The starting design is a nanobody of 119 residues, set against the strands and an adjoining helix of a ribosomal subunit interface protein from Flavobacteriaceae. All structures and outcomes here are computed, and none has been tested in the laboratory.

The target, possibly one domain of the protein: MRADVFFKQENDPTEKGQICEMELSLPGPKIFAASNEKNYEMAVKETISDLEKQLKKRKAKFTNQNISS

The starting nanobody: EVQLVESGGGLVKPGGSLRLSCAASGFTFDYAVMAWFRQAPGKEREFVSKIYSRGNTYYADSVKGRFTISRDNAKNSLYLQMNSLRAEDTAVYYCARYRVRLPPDDGIWGQGTLVTVSS

Predicted starting complex, target first:
Amino acid sequence: MRADVFFKQENDPTEKGQICEMELSLPGPKIFAASNEKNYEMAVKETISDLEKQLKKRKAKFTNQNISS
Amino acid sequence: EVQLVESGGGLVKPGGSLRLSCAASGFTFDYAVMAWFRQAPGKEREFVSKIYSRGNTYYADSVKGRFTISRDNAKNSLYLQMNSLRAEDTAVYYCARYRVRLPPDDGIWGQGTLVTVSS
């Protein structure tokens, strides 16, 4: 499993603009998340949370497909 | 696999309005950063607007206050409401997934939808 991580700052009138983007390369389709927050620590946290939600969804689908036999 | 289909373009007079739509498939739309780009004849494709999964929006200065980006995650759809249209808004409009790297897109484009603003 490989994670590609990118950071960017943009001018944002809502006082956000600290952007984190992550793409996970794993067996199967890649997954992606990005967050725009007031600081990079929060942006990283929210991006990781979004990736975790997608991974849990994929695991739940795989488990349900393999249980009934 | 990834498909993006733009629609809603047309001919409109200056000061008019149009609403563009983009139907997305082949990826998890809910977590993507979605964007509109446009390309006028003889010019490079340029950024228009983007929207994050949580609804944060950003606009190019040339369209700020006139265009509104939105998304409907249940329908895997991205929208651009364009008001107070000007001749310089004439372009083919594309939706895309936005990336922080260069180029600021993932290289996947639909056919686009033509917007012509003319008297």
């Amino acid at each position: 499993m490989r994670a590609d991580v990118f950071f960017k700052q943009e001018n944002d009138p809502t006082e956000k603009g600290q952007i984190c983007e992550m793409e996970l390369s794993l067996p199967g389709p890649k997954i992606f998340a990005a967050s725009n927050e007031k600081n990079y620590e929060m942006a990283v946290k929210e991006t990781i949370s979004d990736l975790e939600k997608q991974l849990k969804k994929r695991k739940a689908k795989f488990t349900n497909q393999n249980i009934s036999s | 696999e990834v498909q993006l289909v733009e629609s809603g373009g047309g001919l409109v007079k200056p000061g008019g309005s149009l609403r563009l739509s983009c139907a997305a498939s082949g990826f998890t739309f809910d977590y993507a950063v979605m964007a509109w780009f446009r390309q006028a004849p003889g010019k490079e494709r340029e950024f228009v607007s983007k929207i994050y999964s949580r609804g944060n929006t950003y606009y190019a200065d040339s369209v700020k206050g006139r265009f509104t980006i939105s998304r409907d995650n249940a329908k895997n759809s991205l929208y651009l409401q364009m008001n107070s249209l000007r001749a310089e808004d004439t372009a083919v409009y594309y939706c895309a997934r936005y990336r922080v790297r260069l180029p600021p897109d993932d290289g996947i484009w639909g056919q686009g939808t033509l917007v012509t603003v003319s008297s």

Residues are numbered sequentially along each chain, not by an antibody scheme. In the binder's CDR1, Tyr31 rests on the target helix. In CDR2, Tyr52 lies across the target strands, Lys50 pairs with target Glu10, and Arg54 reaches two acidic residues of the helix. CDR3 brings Tyr98, Arg99, Val100 and Arg101 onto the strands around target Phe6, Lys8 and Glu21. Each candidate mutates the working design, the best binder found up to that point.

The first candidate, R101S, shortens a CDR3 arginine that leans on target Phe6. Predicted affinity is about the same, and the mutation is not kept. Serine still touches Phe6 and adds hydrogen bonds to target Glu21, but its neighbors lose contacts, including the salt bridge from binder Arg99 to Glu21. Gains and losses may cancel.

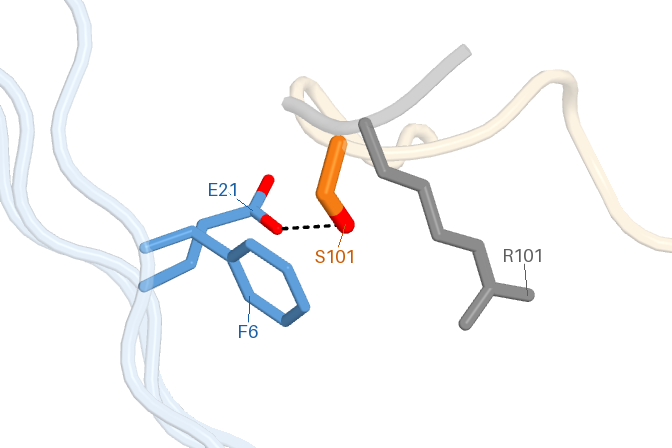
R101S beside target Phe6 and Glu21, with the old side chain in gray, the new one in orange and target residues in blue. Each close-up shows one of several predicted models, with close polar atoms joined by dashes; a bond that most other predictions lack is treated as absent in the text.

R54I puts a branched hydrocarbon in place of the CDR2 arginine that forms salt bridges with target Glu46 and Asp50 and a hydrogen bond with Ser35. The candidate ranks worse. Its placement on the target is too uncertain to describe, though leaving two carboxylates without a positive partner is a plausible cost.

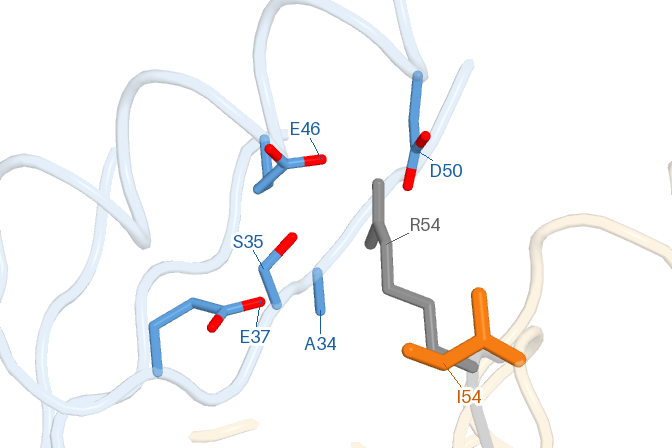
R54I with target Ser35, Glu46 and Asp50.

Y31F removes the hydroxyl from the CDR1 ring lying against target Asp50 and Gln54. The ranking hardly moves, and tyrosine stays. Phenylalanine keeps both contacts and adds target Lys53, while binder Val100 loses touch with target Phe6. The hydroxyl appears to contribute little.

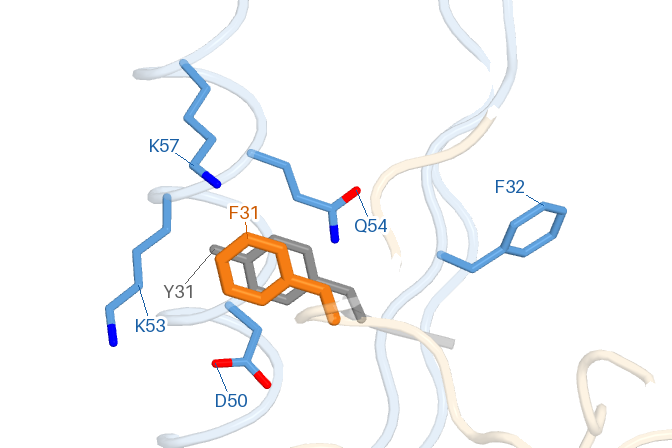
Y31F by the target helix at Asp50, Lys53 and Gln54.

In CDR3, V100F enlarges a valine that contacts target Phe6, Lys8 and Glu21 and makes a backbone hydrogen bond to Glu21. Predicted binding is essentially unchanged, so valine remains. The ring reaches target Ile19 and Ala34 but gives up Phe6 and the backbone bond, apparently an even trade in this setting.

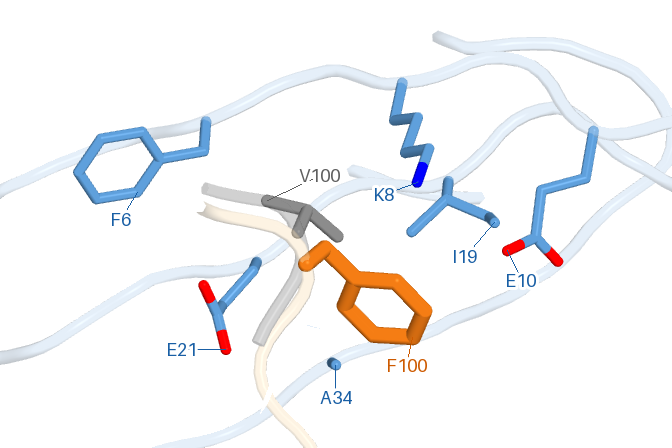
V100F among target Phe6, Lys8, Ile19, Glu21 and Ala34.

N56W places tryptophan at a CDR2 site where asparagine only grazes target Lys16 and Asn36. The mutation is predicted to diminish binding. No reliable pose emerges, so contacts cannot explain the result; the large indole may simply be hard to accommodate.

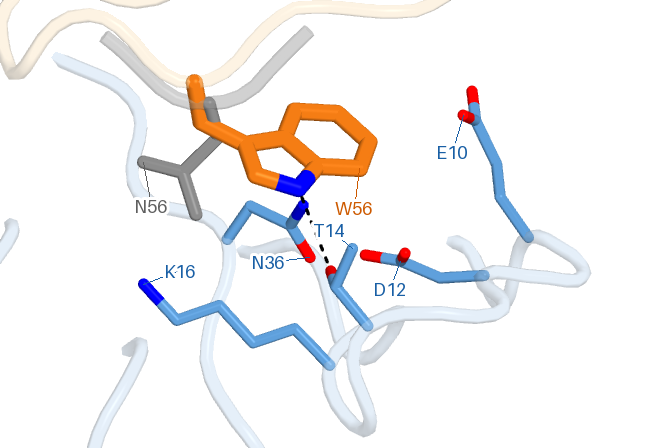
N56W near target Asp12, Lys16 and Asn36.

R54K offers a different cation to target Glu46 and Asp50, both of which the binder's arginine engages along with Ser35. The candidate ranks about level with the working design, which keeps arginine. Lysine retains only the salt bridge to Glu46. Set beside the isoleucine result, this suggests that positive charge matters more here than arginine's full set of contacts.

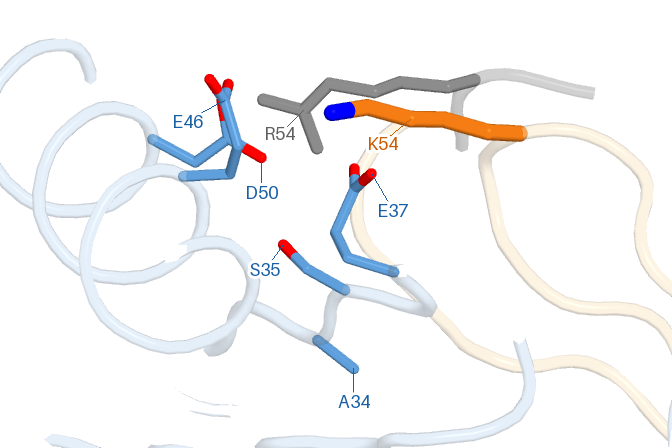
R54K with target Ser35, Glu46 and Asp50.

N56Y substitutes tyrosine for the asparagine that brushes target Lys16 and Asn36. Predicted affinity is higher, and this candidate becomes the working design. The ring settles against target Asp12 and Asn36, although binder Arg99 loses its salt bridge to target Glu21. Fuller contact at a lightly used site may account for the gain, from a side chain smaller than tryptophan.

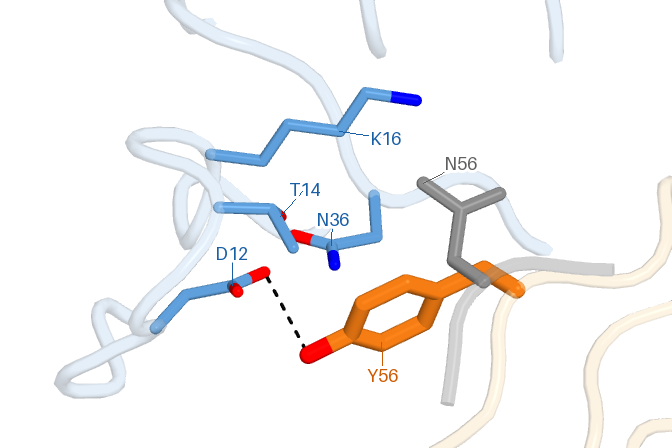
N56Y near target Asp12, Lys16 and Asn36.

V100I adds one carbon to the valine sitting on target Phe6, Lys8 and Glu21. It ranks better and is carried forward. Isoleucine preserves those contacts and the backbone hydrogen bond while extending to target Phe7. Elsewhere, binder Tyr52 parts from target Ser35, and binder Tyr56 from target Asp12. Isoleucine shares valine's branching near the backbone, so it probably fills more space without upsetting the local geometry.

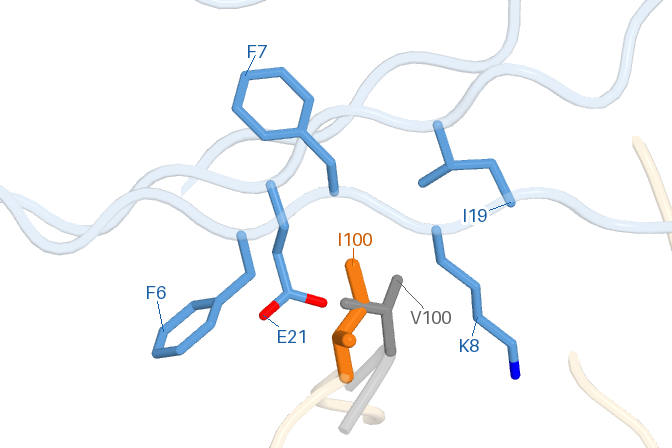
V100I with target Phe6, Phe7, Lys8 and Glu21.

Y58I replaces a CDR2 tyrosine that lies against target Glu10 and Asp12 and hydrogen bonds to Asp12 and Asn36. Predicted affinity is lower. Isoleucine makes only a glancing contact with Glu10, and presumably lacks both the reach and the polar tip that this patch favors.

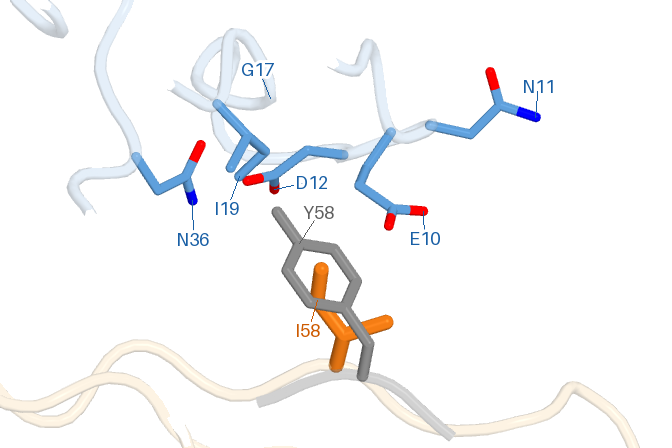
Y58I beside target Glu10, Asp12 and Asn36.

R99H alters the CDR3 arginine that stretches over target Glu21 and Phe32 and forms a salt bridge with Glu23. The candidate ranks far worse, and its bound position cannot be modelled with confidence. Histidine is shorter and mostly uncharged at neutral pH, which likely makes it a poor partner for the two glutamates.

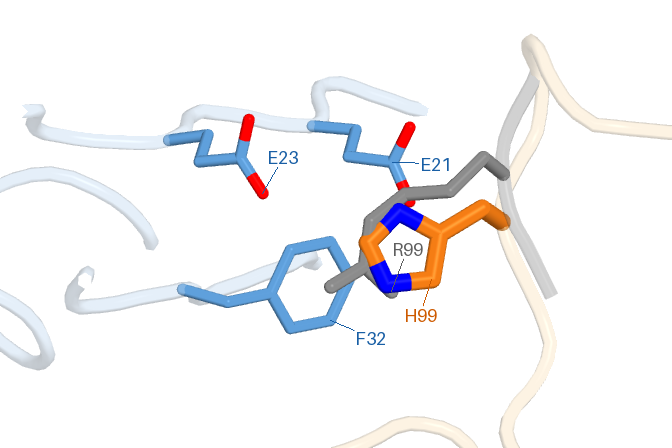
R99H with target Glu21, Glu23 and Phe32.

Y56S trims the CDR2 tyrosine, which in the current working design touches target Lys16 and hydrogen bonds to it. This mutation is predicted to boost binding and is adopted. Serine sits against target Asn36 and forms a hydrogen bond there, and binder Tyr58 gains packing against the same residue. Since tyrosine improves on asparagine, serine improves on tyrosine and tryptophan does poorly, a well-placed hydroxyl may count for more than bulk.

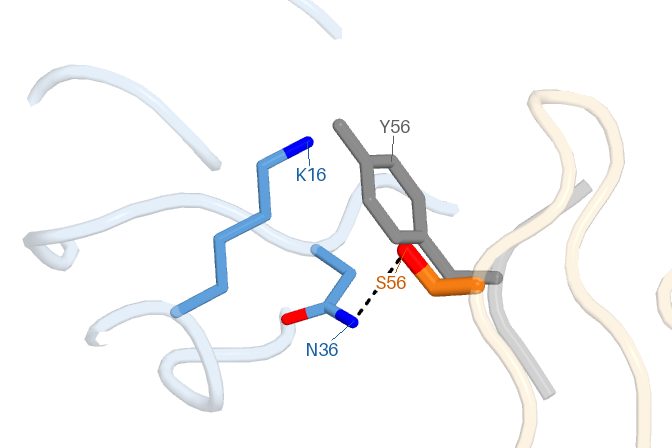
Y56S with target Lys16 and Asn36.

Y98D introduces an acid where a CDR3 tyrosine hydrogen bonds to target Lys8. The result is a lower predicted affinity. Aspartate forms no salt bridge with the lysine and only skims target Glu21 and Phe32, while binder Tyr52 picks up a contact with target Asn36. The side chain is probably too short to use its complementary charge, which may instead be unwelcome near Glu21.

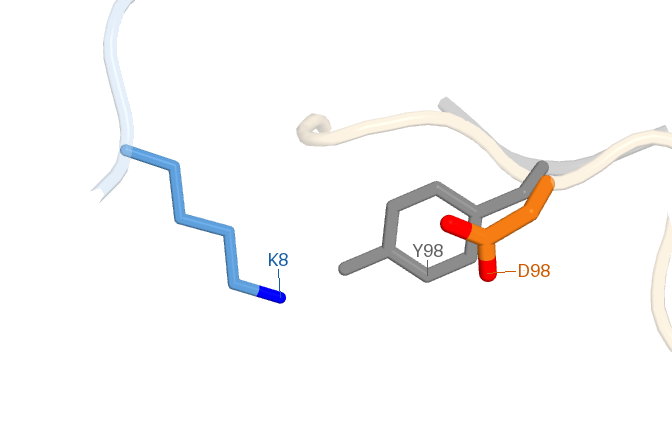
Y98D and target Lys8.

I100F puts a ring in place of the isoleucine that spans target Phe6, Phe7, Lys8 and Glu21. Predicted affinity is much lower. Phenylalanine holds only Glu21, backbone bond included, and Val33 in the binder's CDR1 loses its contact with target Phe32. Earlier, phenylalanine matched valine and found other contacts. Here it competes with a better residue in a changed background, where the ring seems to have no comparable place to settle.

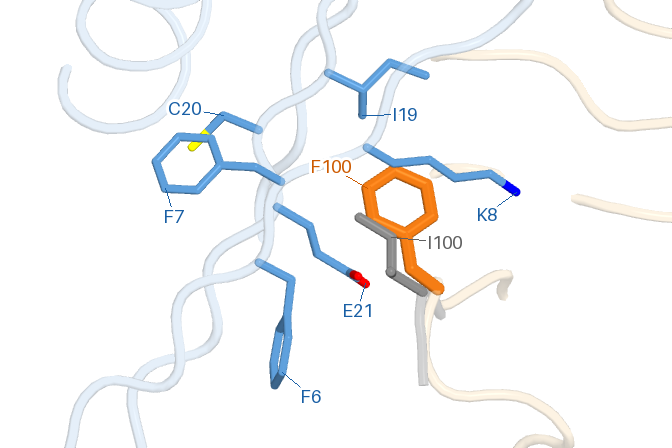
I100F among target Phe6, Phe7, Lys8 and Glu21.

I100K exchanges that same isoleucine, with its hold on target Phe6 through Lys8 and on Glu21, for a flexible cation. The candidate ranks far worse. Lysine finds a salt bridge with target Glu23, but the isoleucine's contacts all vanish, and binder Val33 again leaves target Phe32. One ion pair seems a poor return for close packing and a backbone hydrogen bond.

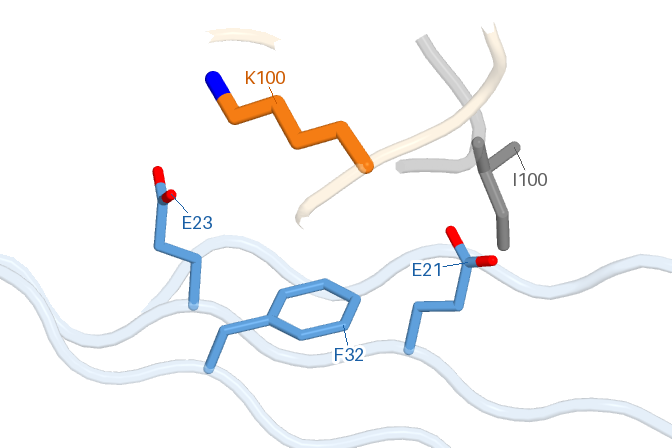
I100K with target Glu21, Glu23 and Phe32, the old binder laid onto the new pose.

R99A cuts back to a methyl group the arginine that covers target Glu21 and Phe32 and pairs with Glu23. It is predicted to diminish binding sharply. Alanine scarcely reaches Glu21, and the salt bridge is gone. Together with the histidine result, this points to a need for length and positive charge, though neither mutation separates the two.

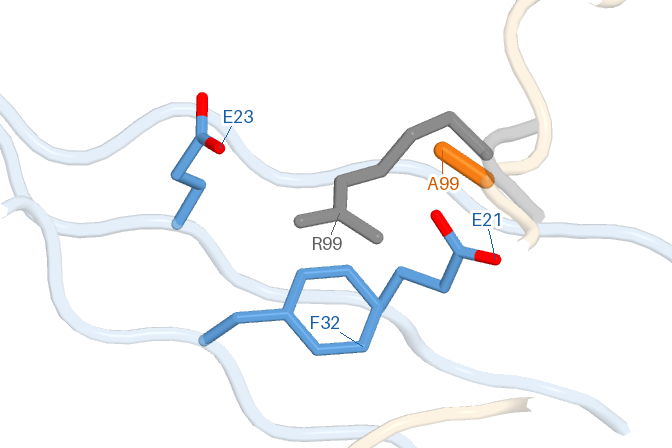
R99A with target Glu21, Glu23 and Phe32.

K50R keeps the charge of a CDR2 lysine that pairs with target Glu10 while lying near the positive target Lys8. The candidate ranks far below the working design. Arginine shows the same salt bridge and the same like-charged neighbor, so the contacts leave the drop unexplained. Its broader head may fit poorly.

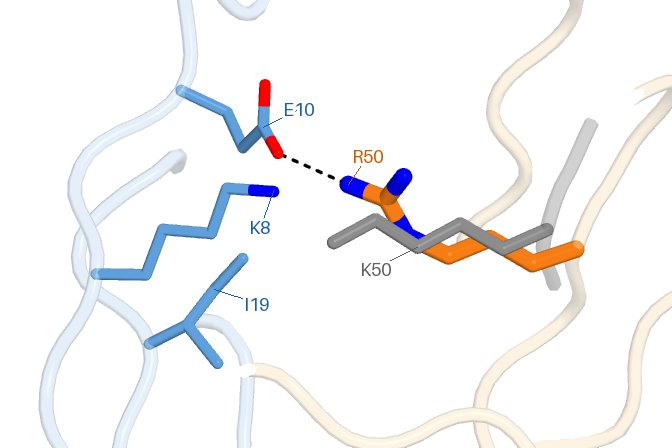
K50R beside target Lys8, Glu10 and Ile19.

Y31R brings a positive charge to the CDR1 site where tyrosine rests on target Asp50 and Gln54. Predicted affinity is far lower, and there is no dependable pose to inspect. Because phenylalanine is tolerated here, the helix surface probably favors a flat ring, despite the nearby acid.

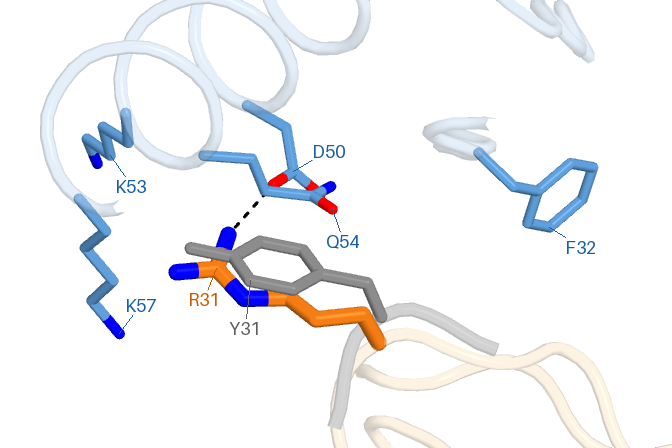
Y31R by target Asp50, Lys53, Gln54 and Lys57.

The best design overall carries N56S, reached by way of tyrosine, and V100I. It ranks far better than the start, and its interface is predicted with moderate confidence.

Its sequence: EVQLVESGGGLVKPGGSLRLSCAASGFTFDYAVMAWFRQAPGKEREFVSKIYSRGSTYYADSVKGRFTISRDNAKNSLYLQMNSLRAEDTAVYYCARYRIRLPPDDGIWGQGTLVTVSS

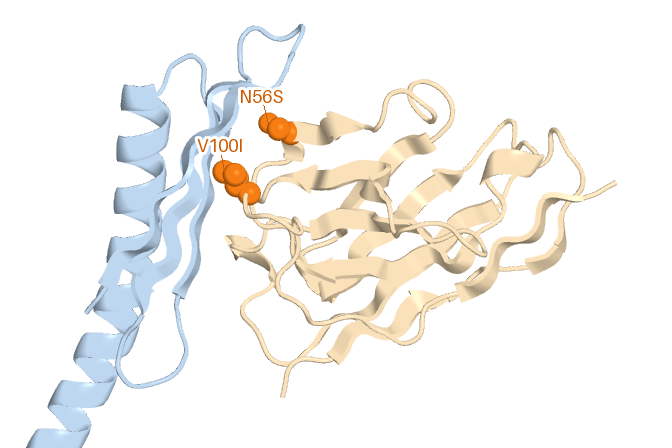
The final complex, with the target in pale blue, the binder in pale orange and the side chains of binder Ser56 and Ile100 as orange spheres.

Against this target, the predictions favor a binder that combines long cations with closely fitted packing. In CDR3, they favor Arg99 over target Glu21, Glu23 and Phe32, and a branched aliphatic residue at position 100, preferably isoleucine, that covers target Phe6 to Lys8 and keeps its backbone bond to Glu21. Binder Tyr98 supplies a hydrogen bond to target Lys8. In CDR2, they favor lysine at position 50 for target Glu10, arginine or lysine at 54 for target Glu46, and Ser56 and Tyr58 for hydrogen bonds around target Asn36. Binder position 31 suits either tyrosine or phenylalanine against the helix.

The changes to avoid in the binder, by the same predictions, are loss of the cation at 54 or 99, isoleucine at 58, aspartate at 98, tryptophan at 56, and phenylalanine or lysine in place of Ile100. Arginine at 31 or 50 is also disfavored: acidic as this surface is, a positive charge appears to help only where the side chain carrying it fits.